Biochemist: What is the target, and what are we binding to it?

Structural biologist: It is ScpB, from a member of the Armatimonadota; ScpB is a subunit of the SMC-Scp complex, which helps organize and segregate bacterial chromosomes. The binder is a 74-residue minibinder.

Biochemist: Here are the two starting sequences.
Target: MNGIPEALEALLFVSDSPVTVEELAYACDCAVRDTESALTSLADRMEASGGVQLVQIAGGYQVCTKENHAEAIERLLRPSRQRLSKSALEVLAIVAYRQPITLSEIDSVRGVQSDHGVRSLVDKGLVEEVDRRQAPGRPILYGTTRHFLHQFKLNDLTDLPPLQTQIGSEPEPALAEVSA
Starting binder: GRRDREVIRRLRSLLDRMETAARNGDIEEFREAALEAIAIFREELRRDDPEGDRELIRIAADFFEAMMDFFGAR

Folding the sequences together gives this model.
């Protein structure tokens, strides 16, 4: 059984982050069009049976668990899940939509000091220094990281059609990245 | 303002739709509501009005939490 869908399943299983169709095609030594067809076949099989599904996220593809197993998975994995405080989530929302942005600008939006929230997000790899403003003090300008896209399962949702028809029907998706 | 109340009401409705979709395992409905919420956030959070944005920021935080909860249970 040497099908392309089975090879894709193995590649996606060993990957900890989303994989682009171009990367999958290269690894399988296949044309992109054939790889897309195989991804459709794999998605259909996973939907029909088993505990996992194929999701398009962050410009690529990833195998994820189905939502009806969430309680069991939560019970198994609860201690290792990363949780952000509401304060940190507020800071993250500001950075995500207003980057590049300084700490003082974040404070101004929130009306409270945000240095702990920013530090927490930097420590977790969700936010990073992307530049420094040319002004007295040369304050840091913050932006979101690629890990942010993976952590929040974003795949530039504003540019994608519904998942069920895209995976099974259409060949080439639009360029999938977060636009500013 | 009047616009802020309408935007807040719409976003809260969208978050309710996302929560309901998550309980029902309805990926398509969750995605549709999330896309709509993102479009509103992009339009409203780009404005430089820190005082008017505090409620929007709180709702955006709830949105990111919902996204993480729904997809992070993989």
């Amino acid at each position: 059984m040497n099908g392309i869908p089975e090879a894709l399943e193995a590649l996606l299983f060993v990957s900890d982050s989303p994989v682009t169709v171009e990367e999958l095609a290269y690894a399988c030594d296949c044309a992109v069009r054939d790889t897309e067809s195989a991804l459709t076949s794999l998605a259909d099989r996973m939907e029909a049976s088993g505990g996992v599904q194929l999701v398009q996220i962050a410009g690529g593809y990833q195998v994820c668990t189905k939502e009806n197993h969430a309680e069991a998975i939560e019970r198994l994995l609860r201690p290792s899940r990363q949780r952000l405080s509401k304060s940190a989530l507020e800071v993250l929302a500001i950075v995500a939509y207003r980057q590049p942005i300084t700490l003082s600008e974040i404070d101004s939006v929130r009306g409270v000091q945000s240095d702990h929230g920013v530090r927490s997000l930097v420590d977790k790899g969700l936010v990073e220094e992307v530049d420094r403003r040319q002004a007295p003090g040369r304050p840091i300008l913050y932006g979101t990281t690629r890990h942010f896209l993976h952590q929040f399962k974003l795949n530039d949702l504003t540019d994608l059609p519904p998942l069920q028809t895209q995976i099974g029907s259409e060949p080439e998706p639009a360029l999938a990245e977060v636009s500013a | 303002g009047r616009r802020d109340r309408e935007v807040i009401r719409r976003l809260r409705s969208l978050l309710d739709r996302m929560e309901t979709a998550a309980r029902n395992g309805d990926i398509e409905e969750f995605r549709e509501a999330a896309l709509e919420a993102i479009a509103i956030f992009r339009e409203e959070l780009r404005r430089d009005d820190p005082e008017g944005d505090r409620e929007l920021i709180r709702i955006a935080a709830d949105f990111f939490e919902a996204m993480m909860d729904f997809f992070g249970a993989r």
What does the site look like?

Structural biologist: It is a largely apolar surface with charged edges. Target residues Leu89, Ala93, Ile94, Tyr97, Phe148 and Phe152 form its greasy center, and Leu157, Leu160 and Leu163 extend it. Around them lie the basic residues Lys86, Arg83, Arg98 and Arg110. The binder covers this with two helices. Helix 2 uses Arg31, Leu35, Phe41, Arg42 and Leu45 against Tyr97 and the leucine stretch. Helix 3 sets Ala61 and Phe64 on the center, while Asp62 and Glu65 pair with Lys86. The structures and the outcomes we discuss all come from computation; nobody has checked any of them at the bench.

Biochemist: Take Ala61 to Asn first. Ala61 is on helix 3.

Structural biologist: This mutant is predicted to bind far more weakly, so Ala61 stays. The alanine sits against target residues Leu89 and Glu90. With asparagine, the model no longer gives a placement it trusts, so there are no new contacts to read. A likely reason is that a polar amide suits this close, partly apolar spot poorly.

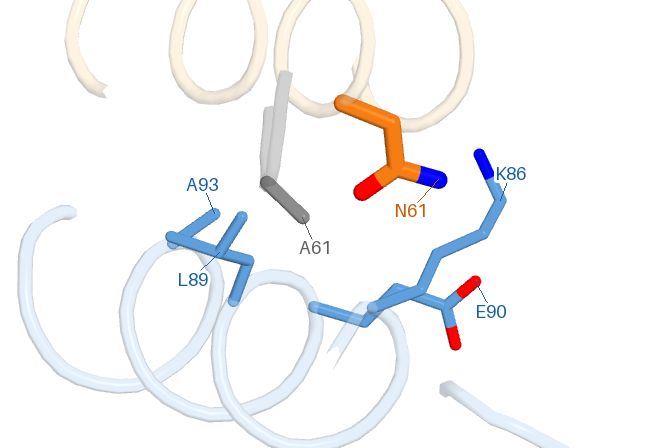
Ala61 to Asn, with target residues Lys86, Leu89, Glu90 and Ala93; the old side chain is gray, the new one orange and the target blue. The close-ups each come from a single predicted structure, whose polar contacts are dashed; the description keeps to bonds found in a majority of the models.

Biochemist: Next, a double mutant: Arg42 to Leu on helix 2, and Asp48 to Glu in the loop after it.

Structural biologist: It is inferior by the score, and neither mutation is kept. Arg42 lies against target residues Tyr97 and Thr158; Leu42 keeps Tyr97 but loses Thr158. Residue 48 only grazes the target's Arg98, before and after. Losing a polar, charged side chain beside Thr158 may be part of the cost, but the two mutations aren't separated.

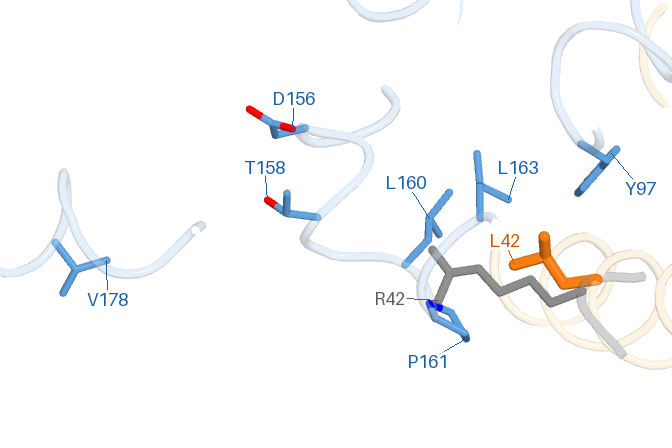
Arg42 to Leu, with target residues including Tyr97, Thr158, Leu160 and Leu163.

Biochemist: And Leu45 to Phe, near the end of helix 2?

Structural biologist: Predicted binding is stronger, and Phe45 is carried forward. Leu45 touches the target's Tyr97, and its backbone hydrogen-bonds to Arg98. Phe45 keeps both interactions and adds side-chain contact with Arg98. The larger aromatic ring probably offers more surface to Tyr97 and Arg98.

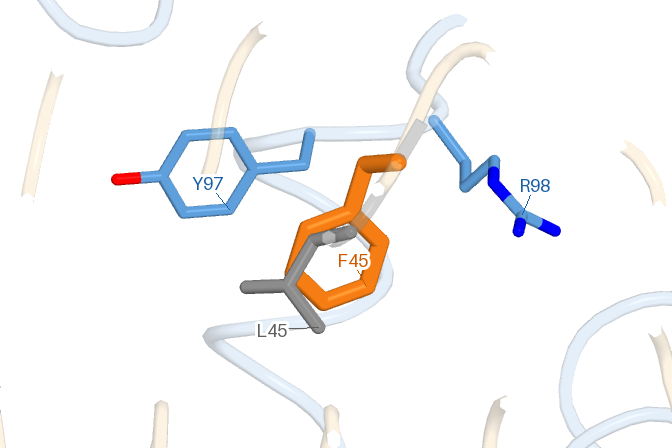
Leu45 to Phe, with target residues Tyr97 and Arg98.

Biochemist: With Phe45 in place, consider Phe64 to Gly on helix 3.

Structural biologist: That mutation is predicted to diminish binding, so Phe64 remains. Phe64 fills the middle of the site, touching target residues Ala93, Ala96, Tyr97, Phe148 and Phe152. Glycine leaves only slight contact with Leu89 and Phe152. The natural inference is that removing the side chain gives up much of the apolar contact here.

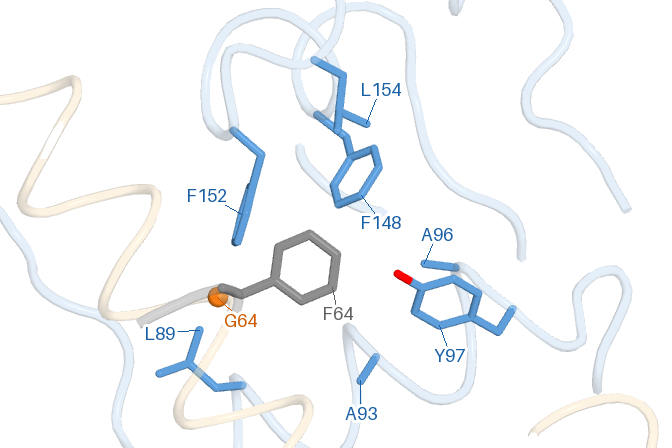
Phe64 to Gly, with target residues including Ala93, Tyr97, Phe148 and Phe152.

Biochemist: Now two mutations on helix 3 together: Pro50 to Leu and Met68 to Glu.

Structural biologist: The pair is superior by the score, and both join the best design so far. Pro50 has no lasting contact with the target, whereas Leu50 reaches Arg98 and Val109. Met68 touches Gln151 and Phe152; Glu68 instead hydrogen-bonds to Gln151. The binder also shifts: its Glu51 gains a hydrogen bond to Ser108, while Asp53 loses its salt bridge with Arg98. Leu50's apolar contact with Val109 may help, but the gain can't be assigned to either mutation.

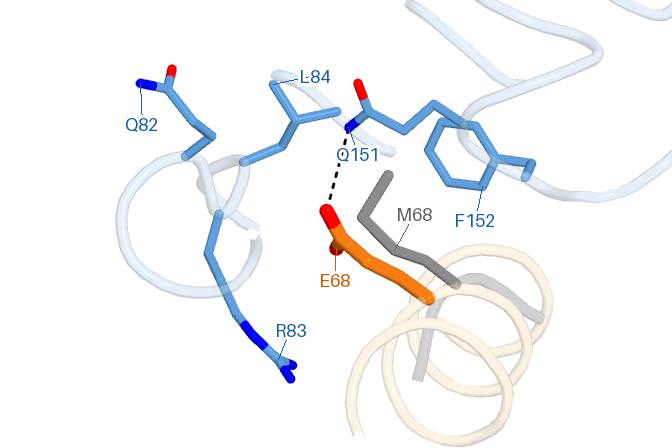
Met68 to Glu, with target residues Gln82, Arg83, Leu84, Gln151 and Phe152.

Biochemist: What about Gly72 to Ala, near the end of helix 3?

Structural biologist: The score is essentially unchanged, and Gly72 stays. Neither glycine nor alanine makes a steady contact with the target, which fits the flat result.

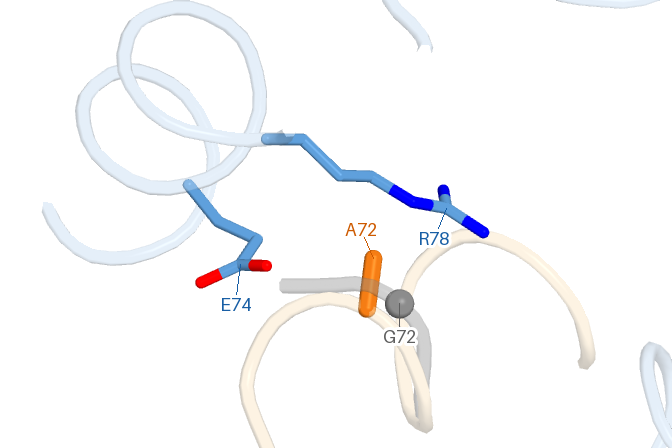
Gly72 to Ala, the old binder laid onto the new pose, with target residues Glu74 and Arg78.

Biochemist: A triple mutant on the same helix: Glu51 to Gln, Asp69 to Trp and Gly72 to Ile.

Structural biologist: Predicted binding is about level, so none is adopted. Gln51 loses the hydrogen bond to the target's Ser108. Asp69 gives up a salt bridge with Arg83, while Trp69 rests against Glu74, Arg81 and Arg83. Ile72 gains contacts with Thr65 and Ile73, including backbone hydrogen bonding to Thr65. Gains and losses may offset each other; the contacts alone can't settle it.

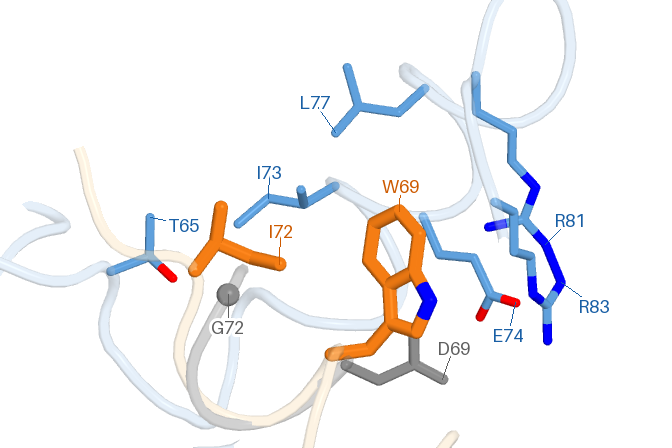
Gly72 to Ile and Asp69 to Trp, the old binder laid onto the new pose, with target residues including Thr65, Ile73, Arg81 and Arg83.

Biochemist: Another triple: Met18 to Ala on helix 1, Leu35 to Tyr on helix 2 and Leu50 to Glu on helix 3.

Structural biologist: This one is computed to be strongly unfavorable, and all three are dropped. Residue 18 has no steady target contact either way. Leu35 touches Leu157 and Leu163 of the target, and Tyr35 touches neither. Glu50 loses Leu50's contacts with Arg98 and Val109, and Phe45 lets go of Ile94 and Arg98 as the pose moves. Replacing apolar side chains with more polar ones probably hurts, though the shares of 35 and 50 are unknown.

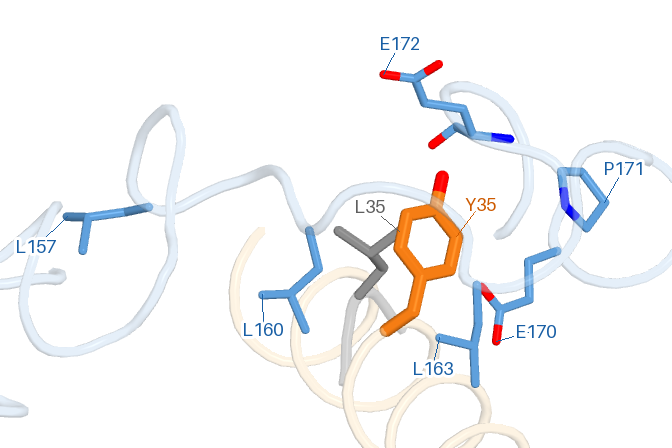
Leu35 to Tyr, with target residues including Leu157, Leu160 and Leu163.

Biochemist: Then Ile38 to Thr and Arg42 to Gln on helix 2, with Glu65 to Asp on helix 3.

Structural biologist: There is no real change by the score, and the best design so far stands. Thr38 and Gln42 both contact the target's Tyr97. Asp65 keeps Leu89 but trades its salt bridge with Lys86 for one with Arg83. Keeping an acid near those two basic residues may explain why the shorter side chain is tolerated.

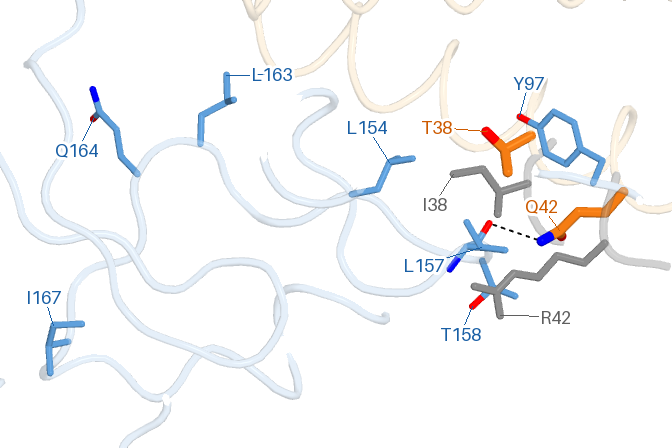
Arg42 to Gln and Ile38 to Thr, with target residues including Tyr97, Leu154, Leu157 and Thr158.

Biochemist: Arg31 to Glu on helix 2, paired with Phe64 to Leu on helix 3?

Structural biologist: The predictions call it a tie, so neither is kept. Arg31's side chain hydrogen-bonds to the backbone of the target's Asp156 and touches Leu157 and Leu160; Glu31 retains only Leu157. Leu64 loses Tyr97 but still meets Ala93, Phe148 and Phe152, and adds Leu92. Unlike glycine, leucine still supplies apolar bulk, which may be why the center holds.

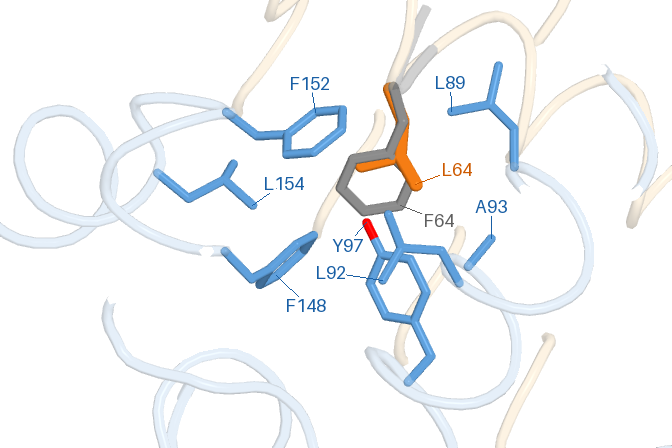
Phe64 to Leu, with target residues including Leu92, Ala93, Tyr97, Phe148 and Phe152.

Biochemist: Next, Phe41 to Leu on helix 2, with Ala60 to Pro and Ala61 to Gly on helix 3.

Structural biologist: Predicted binding is far weaker, and the model has no trustworthy placement for this mutant. None of the three goes forward. Before the change, Phe41 touches Tyr97, Ala60 skims Ala93, and Ala61 meets Leu89 and Glu90. Proline commonly disrupts a helix, so Pro60 is a plausible culprit, but the trial doesn't isolate it.

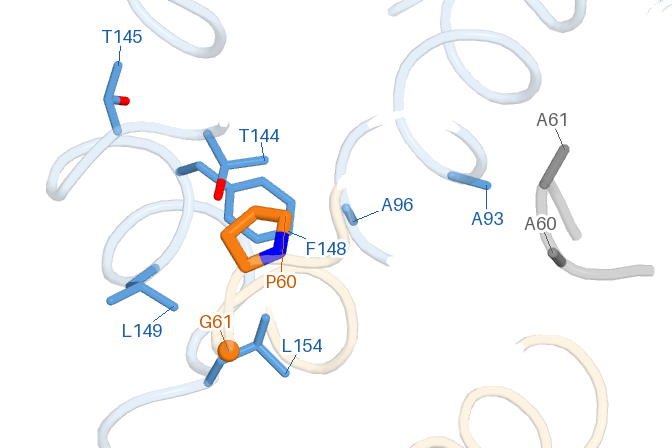
Ala61 to Gly and Ala60 to Pro, laid onto the earlier design's pose, with target residues including Ala93, Ala96 and Phe148.

Biochemist: Glu68 to Asp, on its own?

Structural biologist: It scores about the same, and Glu68 stays. Asp68 loses the hydrogen bond to the target's Gln151 and touches Phe152 instead. That hydrogen bond therefore seems to carry little weight in the prediction.

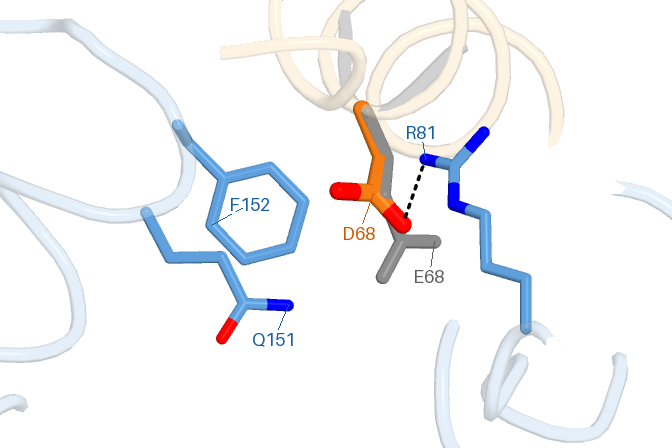
Glu68 to Asp, the old binder laid onto the new pose, with target residues Arg81, Gln151 and Phe152.

Biochemist: Now Phe45 to Glu on helix 2, Arg47 to Glu in the loop and Phe64 to Tyr on helix 3.

Structural biologist: The triple mutant is far inferior by the score, and all three are rejected. Phe45 touches Ile94, Tyr97 and Arg98, with a backbone hydrogen bond to Arg98; Glu45 merely skims Ala96 and Tyr97. Residue 47 has only marginal contact in both versions. Tyr64 loses Tyr97 but keeps Ala93, Phe148 and Phe152. A charged group replacing the ring at 45 is a likely part of the loss, though the mutations come together.

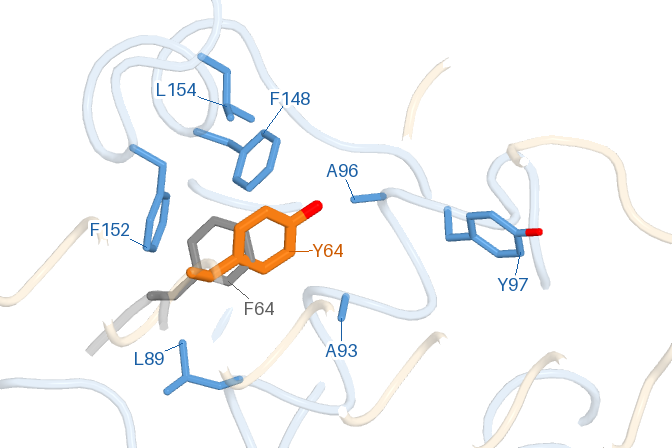
Phe64 to Tyr, with target residues including Ala93, Tyr97, Phe148 and Phe152.

Biochemist: On helix 2, Glu32 to Ser together with Phe41 to Ile.

Structural biologist: Predicted binding barely differs, so the best design so far is unchanged. Residue 32 has no steady target contact before or after. Ile41 still touches Tyr97, as Phe41 does, so apolar contact there survives without the ring.

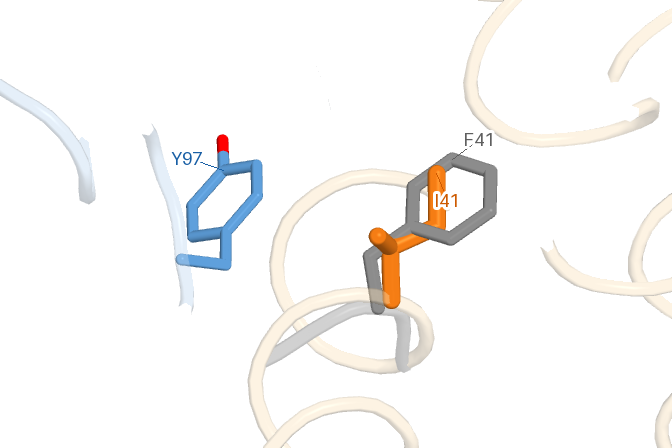
Phe41 to Ile, the old binder laid onto the new pose, with target residue Tyr97.

Biochemist: Back to helix 3, with Ala61 to Met.

Structural biologist: It is predicted to diminish binding greatly, and Ala61 is retained. Met61 keeps Glu90 but exchanges Leu89 for Lys86. Elsewhere, Glu51 loses its contacts with Ser108, and Ile57 loses Val109. Methionine is apolar, so its extra bulk is the likelier problem.

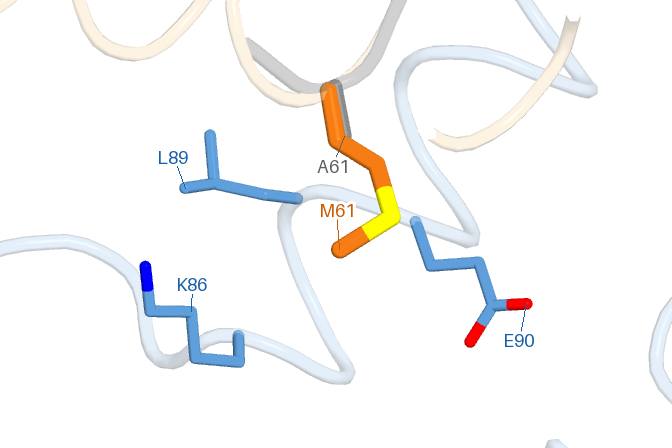
Ala61 to Met, the old binder laid onto the new pose, with target residues Lys86, Leu89 and Glu90.

Biochemist: Phe41 to Thr, alone?

Structural biologist: No meaningful change by the score, and Phe41 stays. Thr41 is smaller and more polar, yet still contacts Tyr97. An aromatic ring doesn't seem to be needed here.

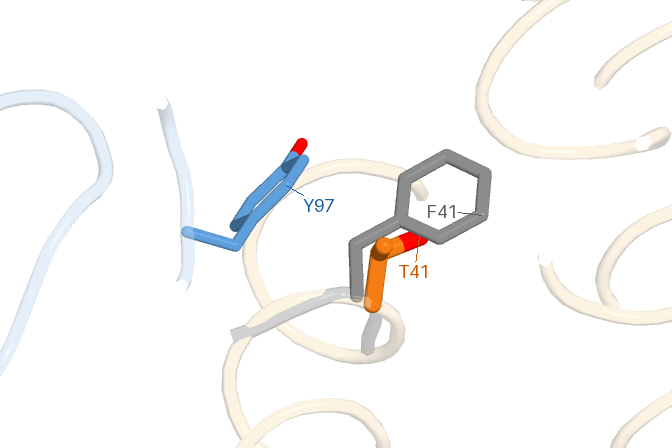
Phe41 to Thr, the old binder laid onto the new pose, with target residue Tyr97.

Biochemist: Glu32 to Lys and Glu43 to Gln on helix 2, plus Asp62 to Val on helix 3?

Structural biologist: The combination is computed to be unfavorable, and none is kept. Residues 32 and 43 lack steady target contact throughout. Asp62 forms a salt bridge with the target's Lys86, and Val62 touches nothing steadily. Losing that charge pairing is the most visible explanation, though not an isolated one.

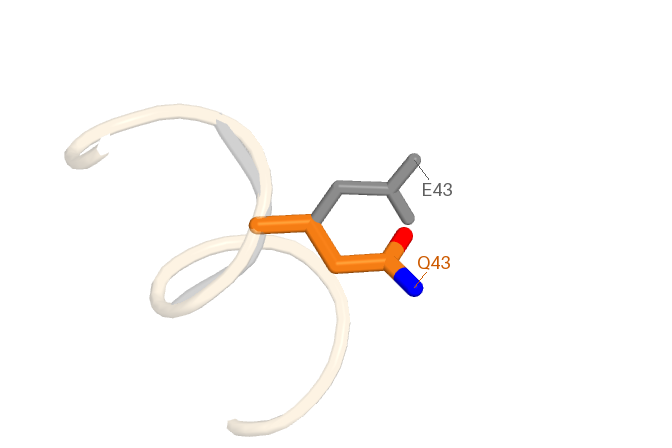
Glu43 to Gln, the old binder laid onto the new pose; no target residue is close enough to be drawn.

Biochemist: Ile38 to Val on helix 2, with Asp53 to Leu and Ile57 to Thr on helix 3?

Structural biologist: This triple mutant is predicted to boost binding, and all three mutations are carried forward. Val38 makes the same light contacts as Ile38. Asp53 has no steady contact in this pose, while Leu53 meets the target's Val109. Thr57 keeps Glu90 and Ile94 but drops Val109. The side chain of Arg54 gains hydrogen bonds to the backbone of Ser108 and Val109, though Glu51 loses its own to Ser108. Leu53's apolar contact with Val109 may contribute, but the trial can't divide the credit.

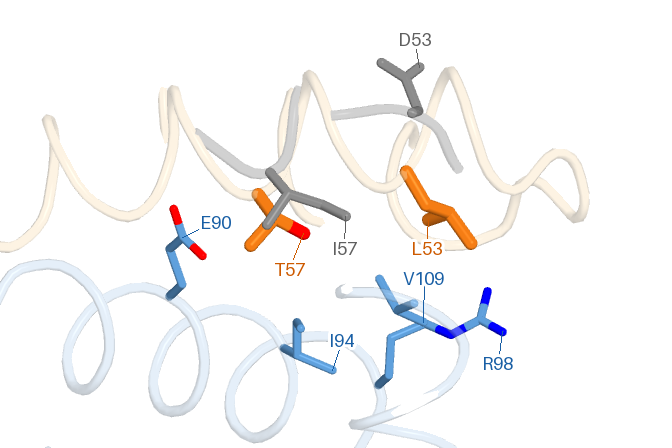
Ile57 to Thr and Asp53 to Leu, the old binder laid onto the new pose, with target residues Glu90, Ile94, Arg98 and Val109.

Biochemist: So which design finishes on top?

Structural biologist: That last mutant does. It carries Ile38 to Val, Leu45 to Phe, Pro50 to Leu, Asp53 to Leu, Ile57 to Thr and Met68 to Glu, and its predicted binding is far stronger than the starting design's.
Final binder: GRRDREVIRRLRSLLDRMETAARNGDIEEFREAALEAVAIFREEFRRDDLEGLRELTRIAADFFEAMEDFFGAR

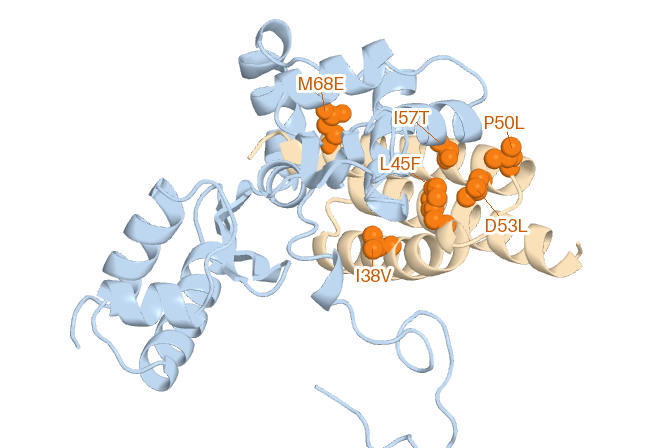
The whole final complex, with the target pale blue, the binder pale orange and the side chains that differ from the start shown as orange spheres.

Biochemist: What, then, does this target want from a binder?

Structural biologist: The predictions favor a large apolar side chain at 64, set among Ala93, Tyr97, Phe148 and Phe152. Phenylalanine serves well, leucine is tolerated alongside another mutation, and glycine is costly. Next to it, position 61 wants a small alanine: asparagine and methionine each do great damage alone. At 45, phenylalanine beats leucine against Tyr97 and Arg98, and glutamate appears only in a failing combination.

Biochemist: And around the edges?

Structural biologist: An acid at 62 looks worth keeping for Lys86, and at 65 either acid seems acceptable. Leucines at 50 and 53 suit the area around Val109, but both arrive in groups, so their individual value is uncertain. Leu35 also looks worth keeping near Leu157 and Leu163, with the same caution. Positions 41 and 72 are forgiving, and 68 accepts either acid. What to avoid is polarity or bulk at 61, an empty position 64, and, more tentatively, charge at 45 or 50 and proline at 60.